Nanobody design against ribosomal protein eL30

The target is large ribosomal subunit protein eL30 from a Thermoproteota archaeon: MVDLAKELPLLFKTGKVVYGYKEVINVLYHGKVNGVIIASKIPKEIFDKLTYYCKLSNVPYYIFDGSSAELGKLCGKNFVISSIAILNAGESSILDLFKNE

The starting nanobody, numbered sequentially along its chain, is: QVQLVESGGGSVQAGGSLRLSCAASGSDTNFDVTGWYRQAPGKQRELVAAIANTGITRYADFVKGRFTISRDNAKNTVYLQMNSLKPEDTAVYYCKANRWSERNYVPRDTYWGQGTQVTVSS

A model of the two together, with the target as the first chain:
């Protein structure tokens, strides 16, 4: 079980991320992404594009049960975050979200 | 059971064109993603292009607009049109199709074809 309240701040501090709907899609298309976190309470059109670009890039994703405001707060931000592309986990264990059980 | 059969490979001079086909057959051909991968001797298999069941496409950066992936749902066939071929494109080209787990959102039920050789001479 990954503790998002612990791991998300550590990811942002020590790792490499891209966040925002358009920025995540761009890096999925052009870069190497290890996983994507997607807020569940976002517009359906945006959610569908994010999940299909993950599938096209063979990148696992995790659905955060909450709003983009709640996800932003967990990342220690004062703005909403709809999605996070993880380029490097740094010292965090965030990639454990994508392990098959 | 599902089977993927590639065709359309062969030898061509640099600057030439080839069209690869990946025909799917079997009891359930409803894939989330179908794609083309390639593998040159001594190298790892790498993505060339992929197409989702929605029609959204993705290409590797090295394609640079030279290749086009498309799908004909009536024939359960995915195509790769390869133009402006270079010697560096020489490889075995594999078709891959898979579904996505709705439980934990990772790839599952992956199928591979046997591959078709593409050789581009200078």
């Amino acid at each position: 079980m990954v503790d998002l309240a612990k791991e998300l701040p550590l990811l942002f501090k020590t790792g490499k991320v891209v966040y925002g709907y358009k920025e995540v899609i761009n890096v999925l298309y052009h870069g190497k992404v290890n996983g994507v976190i997607i807020a569940s309470k976002i517009p359906k059109e945006i959610f569908d594009k994010l999940t299909y670009y993950c599938k096209l890039s063979n990148v696992p994703y995790y659905i955060f049960d909450g709003s983009s405001a709640e996800l932003g707060k967990l990342c220690g931000k004062n703005f909403v975050i709809s999605s996070i592309a993880i380029l490097n986990a740094g010292e965090s264990s965030i990639l454990d979200l994508f392990k098959n059980e | 059971q599902v089977q993927l059969v590639e065709s359309g490979g062969g030898s061509v001079q640099a600057g030439g064109s080839l069209r690869l086909s990946c025909a799917a057959s079997g009891s359930d051909t409803n894939f989330d993603v179908t794609g083309w991968y390639r593998q040159a001797p001594g190298k790892q298999r790498e993505l060339v292009a992929a197409i989702a069941n929605t029609g959204i496409t993705r290409y590797a950066d090295f394609v640079k607009g030279r290749f086009t992936i498309s799908r004909d749902n009536a024939k359960n066939t995915v195509y790769l049109q390869m133009n402006s071929l270079k010697p560096e494109d020489t490889a075995v080209y594999y078709c891959k199709a898979n579904r996505w787990s709705e439980r934990n959102y990772v790839p599952r039920d992956t199928y591979w074809g046997q591959g078709t050789q593409v050789t581009v001479s200078s």

All structures and outcomes here are computed predictions, and none has been checked by experiment.

Does W100F/P107S improve predicted binding to the target? No, it makes it worse. Both mutations shrink side chains in the binder's CDR3 loop, and serine also loosens the backbone. Neither this design nor the starting one docks convincingly, so contacts cannot explain the difference.

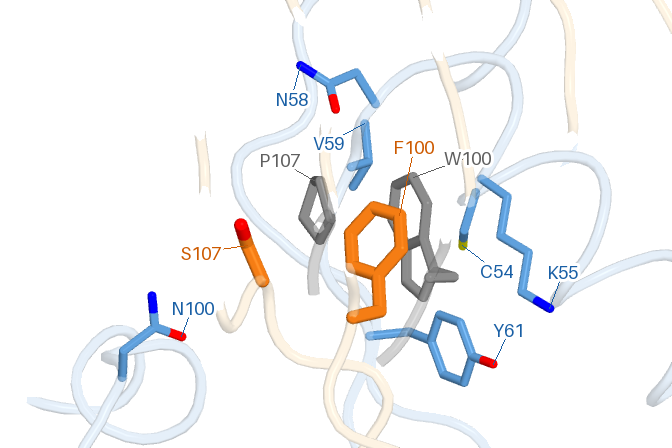
W100F/P107S near target K55, N58, V59 and Y61, with old side chains gray, new ones orange and target residues blue. Each close-up shows one of several predicted models, with close polar atoms joined by dashes; only those that persist from model to model count as bonds in the text.

Does I56V bring stronger predicted binding than the baseline, the best design so far? No, the two are about level. The mutation trims a methyl group from the binder's CDR2, and the binder's placement remains uncertain.

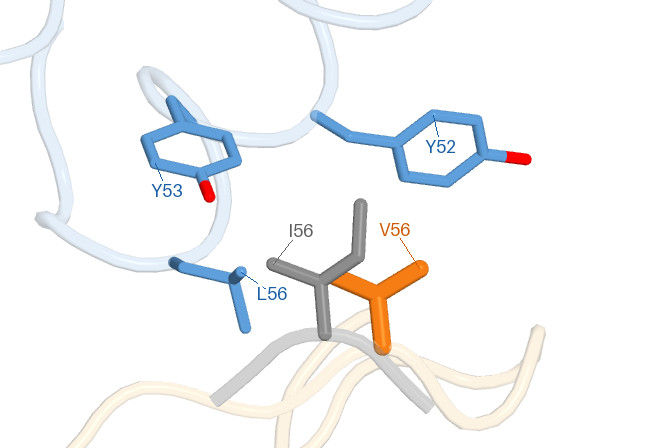
I56V with target Y52, Y53 and L56.

Judge the N53F/Y105L design: does predicted binding drop? No, it holds about steady. The binder gains an aromatic ring in CDR2 and loses one in CDR3, but still has no reliable position on the target.

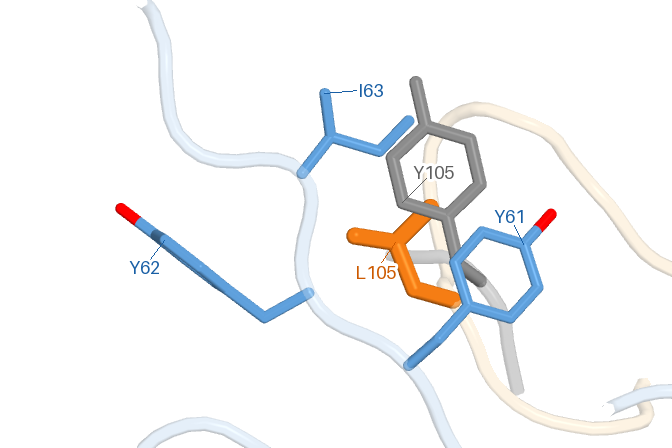
Y105L with target Y61, Y62 and I63.

What does W100F alone do to predicted binding strength? It increases it. The binder now docks in a defined way, with F100 in CDR3 resting against target K55, N58, V59 and Y61. The smaller ring may fit this patch better than tryptophan. The result also points to P107S as the liability in the first design. W100F enters the baseline.

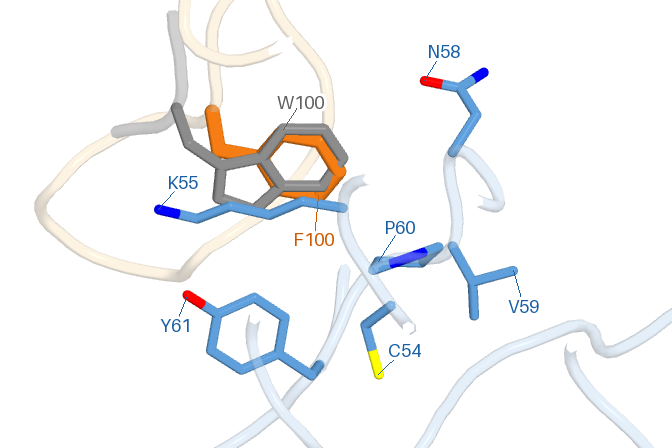
W100F with target K55, N58, V59 and Y61.

Does N104W improve predicted binding? No, it makes it much worse. Binder N104, in CDR3, only brushes target Y61, F98, K99 and N100, yet with tryptophan the whole docking becomes uncertain. There may be too little room for a large ring beside the target's tail.

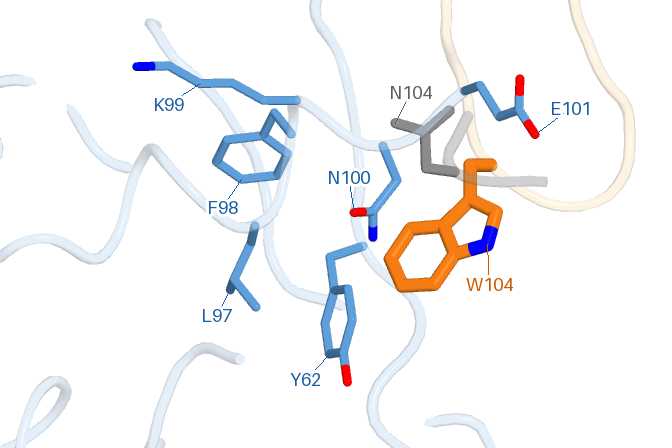
N104W with target F98, K99, N100 and E101.

Does R58N/F100M give stronger predicted binding than the baseline? No, binding weakens. Binder R58, in CDR2, hydrogen-bonds to target S57 and the backbone of Y29 while lying against Y29 and L56. Asparagine has less reach, and methionine lacks the flat ring of binder F100. The defined docking is lost, and either mutation could be responsible.

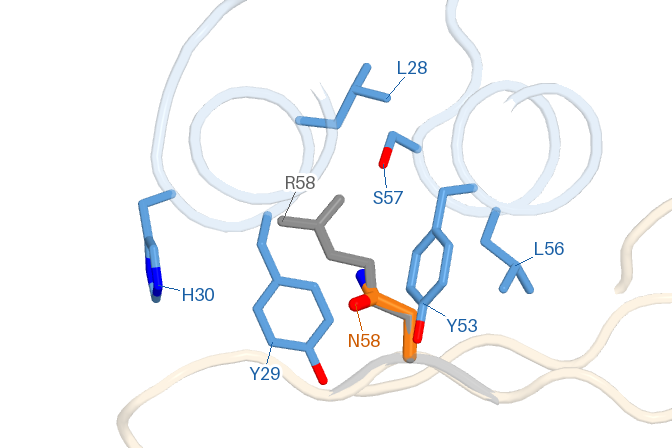
R58N, laid onto the earlier design's pose, with target Y29, L56 and S57.

Judge the T54I/Y59N design: does predicted binding drop? No, it climbs. In the binder's CDR2, I54 meets target Y52 as threonine did, but offers the ring a more hydrophobic surface. Binder Y59 makes a backbone hydrogen bond to target Y29, whereas N59 only grazes that residue. Better packing at position 54 is plausible, though the two effects cannot be separated. Both mutations are kept.

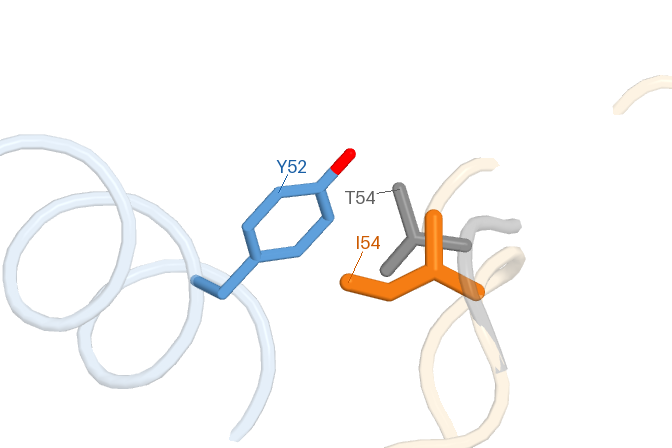
T54I with target Y52.

How does A50L/R58I affect predicted binding strength? It decreases it sharply, leaving no reliable docking. Binder A50, in CDR2, makes only light contact with target L56, and leucine may crowd that spot. Isoleucine, meanwhile, cannot supply the side-chain hydrogen bonds of binder R58. Either or both could matter.

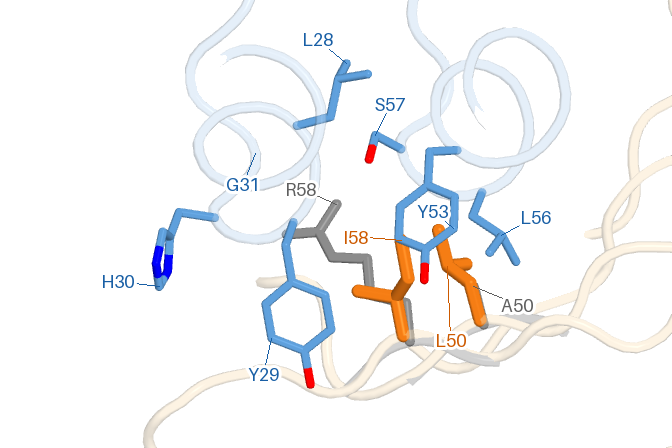
A50L/R58I, laid onto the earlier design's pose, with target Y29, L56 and S57.

Does R58K improve predicted binding? Yes. Binder K58 keeps the packing against target Y29 and L56 and the hydrogen bond to S57, while its backbone partner switches from target Y29 to L28. Lysine retains a long stem and a positive tip, and its smaller tip may sit more comfortably among these groups. R58K joins the baseline.

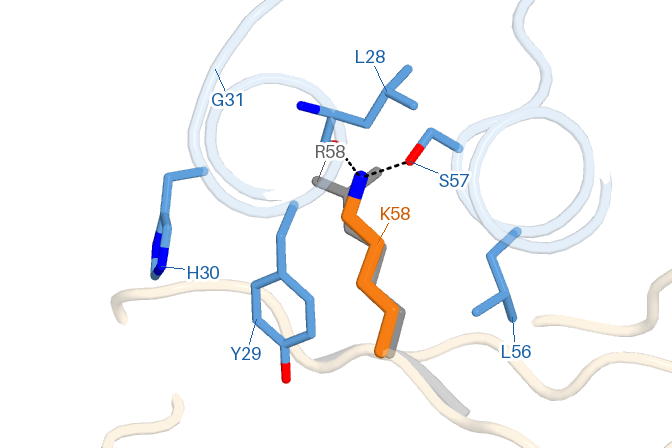
R58K with target L28, Y29, L56 and S57.

Does I56F/N98V bring stronger predicted binding than the baseline? Yes, binding strengthens. Binder I56 touches target Y52 and L56, while F56 spreads across K49, Y52 and Y53, a face that suits an aromatic ring. In CDR3, binder V98 gives up asparagine's hydrogen bond to target N58. Elsewhere, binder V33 gains contact with target L56, and binder A52 and N53 engage target Y52. Closer packing may outweigh the lost bond, but neither mutation can be credited alone. Both carry forward.

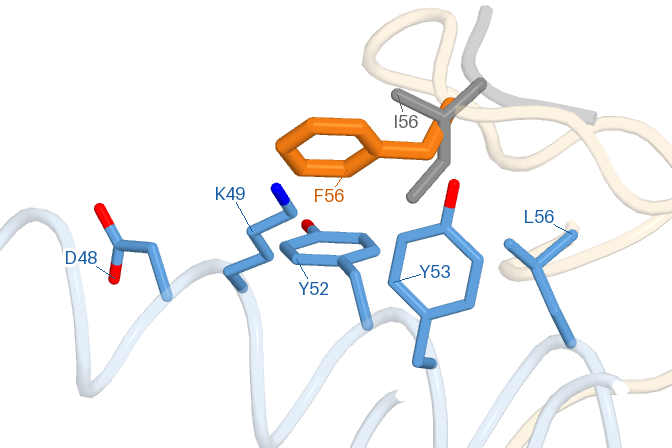
I56F with target K49, Y52, Y53 and L56.

Judge the V33F design: does predicted binding drop? Yes, steeply. Binder V33, in CDR1, sits against target K55 and L56, and phenylalanine keeps both while also reaching N58. The contacts do not explain the loss, though the ring may be too bulky for this site.

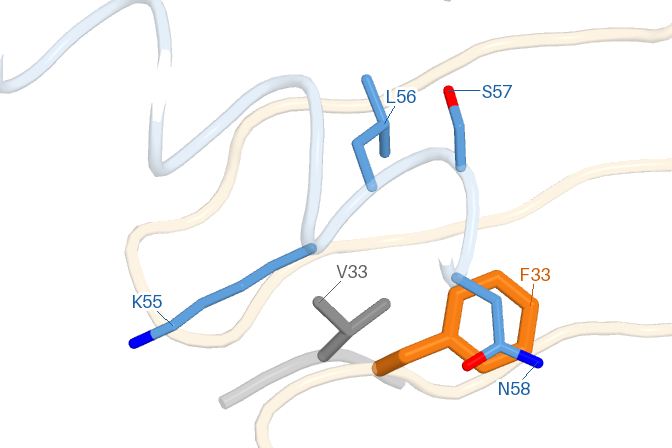
V33F with target K55, L56 and N58.

What is the impact of F100Q/P107V on predicted binding strength? It falls a long way. Of the patch covered by binder F100, glutamine retains only target K55. Binder P107 rests on target N58 and P60, whereas valine just skims N58. Neighbors shift too, with binder Y105 leaving target I63 and binder V106 trading target P60 for E101. The aromatic ring and rigid proline probably help seat CDR3, though their shares are unresolved.

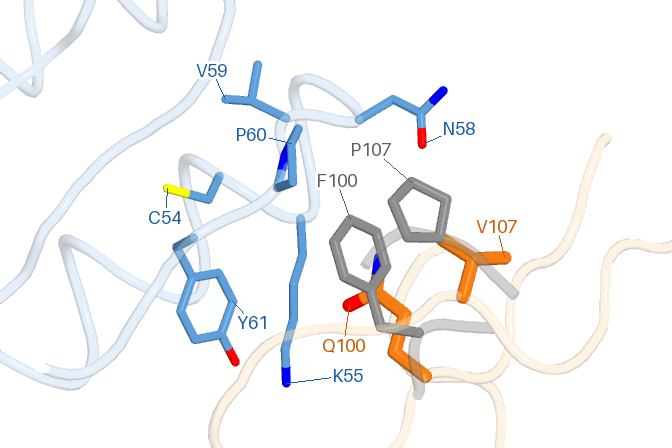
F100Q/P107V with target K55, N58, V59, P60 and Y61.

Does N104D/Y105F improve predicted binding? No, it makes it worse. Binder D104 loses asparagine's light contacts with target Y61 and the tail, perhaps repelled by target E101. Binder Y105 pairs backbone to backbone with target Y61 and packs against Y61 and I63. F105 instead lies along target N58 through Y61, without that hydrogen bond. The salt bridge from binder D32 to target K55 also disappears. The loop seems to have shifted, and either mutation could be the cause.

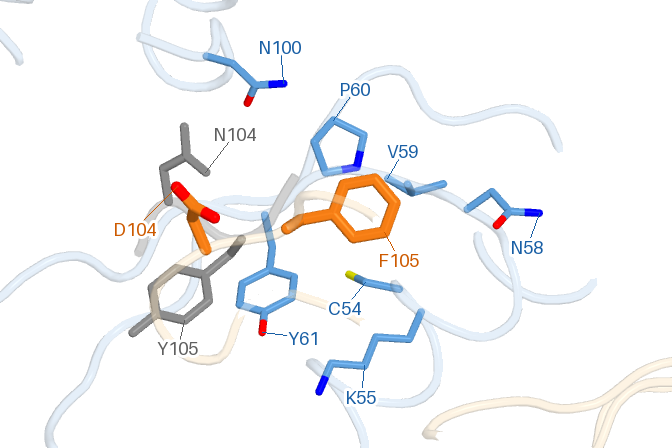
N104D/Y105F with target N58, V59, P60, Y61 and N100.

Does K58I give stronger predicted binding than the baseline? No, binding weakens. Binder K58 hydrogen-bonds to target L28 and S57 and packs on Y29 and L56, but isoleucine meets only Y53. The binder settles differently: its L47, A50 and K96 gain contacts, while its A52, F56 and T57 lose some. This single mutation suggests that hydrophobic bulk cannot replace a long hydrogen-bond donor here.

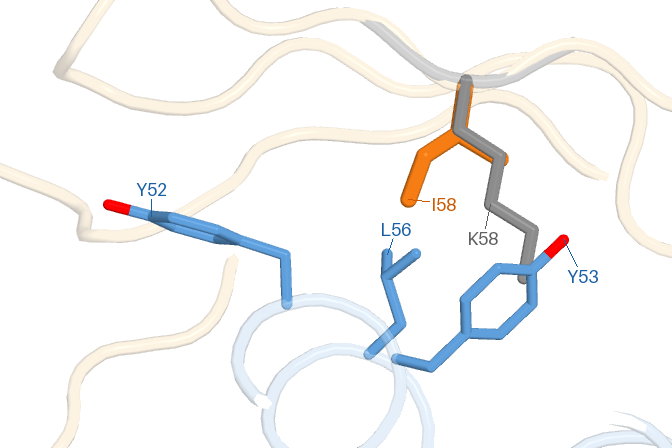
K58I, with the old binder laid onto the new pose, beside target Y52, Y53 and L56.

Judge the A52L/F56M design: does predicted binding drop? No, it climbs. In CDR2, binder L52 keeps alanine's contacts with target Y52 and L56 and adds K55. Binder M56 stays on target Y52 and Y53 but exchanges K49 for L56. Binder N53 and T57 lose hydrogen bonds, and binder V33 leaves target L56. Leucine and flexible methionine may together fill this helix face well enough to compensate. Both enter the baseline.

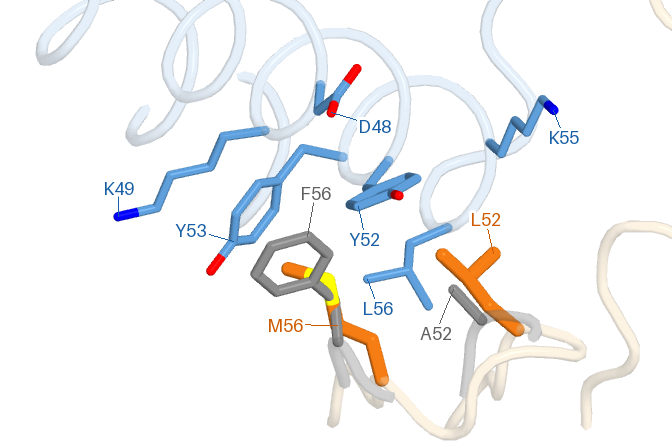
A52L/F56M with target Y52, Y53, K55 and L56.

How does D32W affect predicted binding strength? It decreases it greatly. Binder D32, in CDR1, forms a salt bridge with target K55, which the uncharged tryptophan hardly touches. Binder F100 also slips off target V59 and Y61, although binder K58 gains a hydrogen bond to the backbone of target Y29. The charge pair probably helps hold the neighboring loop in place, and added bulk may also hurt.

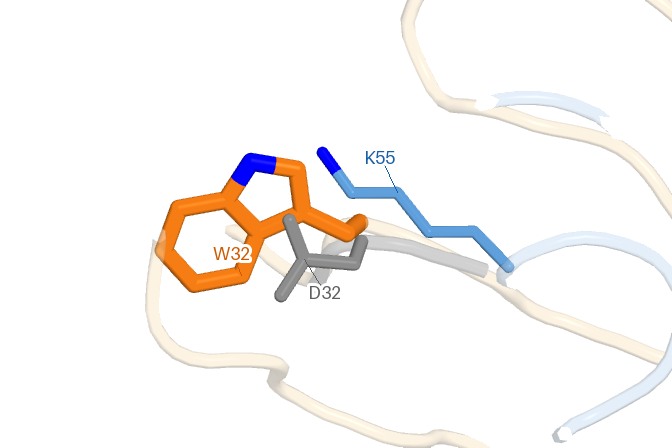
D32W with target K55.

The best design overall carries A52L/T54I/I56M/R58K/Y59N/N98V/W100F. It has a confidently modelled interface and far better predicted binding than the start. Its sequence is: QVQLVESGGGSVQAGGSLRLSCAASGSDTNFDVTGWYRQAPGKQRELVAAILNIGMTKNADFVKGRFTISRDNAKNTVYLQMNSLKPEDTAVYYCKAVRFSERNYVPRDTYWGQGTQVTVSS

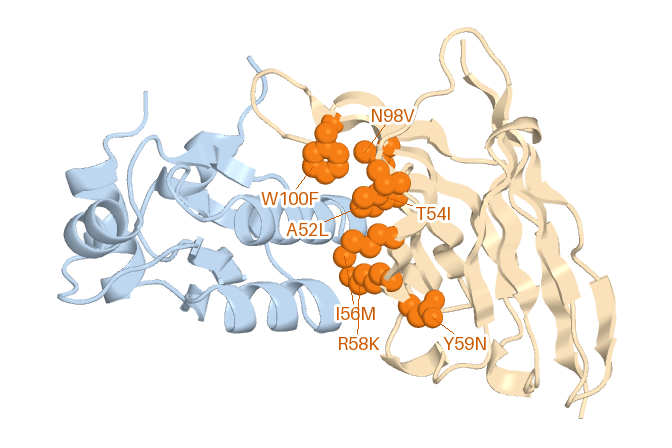
The final complex, with the target pale blue, the binder pale orange and side chains that differ from the start as orange spheres.

The predictions favor hydrophobic CDR2 side chains over the target helix bearing Y52, Y53, K55 and L56, here binder L52, I54 and M56, all introduced in paired mutations. Binder position 58 does best with lysine, whose long, positively tipped side chain reaches target S57 and the backbone of L28. Nearby in the final model, the backbone of binder N59 bonds to target Y29, and framework D61 bonds to target H30.

Around target K55, they favor an acidic residue at binder position 32 and a compact valine at 33. In CDR3, they favor binder F100 against target K55, N58, V59 and Y61, with binder Y105 paired to the target strand at Y61, binder V106 on target P60 and F98, and binder P107 on target N58 and P60. Binder N104 adds a hydrogen bond to the backbone of target K99.

The clearest things to avoid, by these predictions, are large aromatics at binder positions 32, 33 and 104 and isoleucine at 58. Replacing binder F100 or P107 also looks unfavorable, though that evidence comes from paired mutations.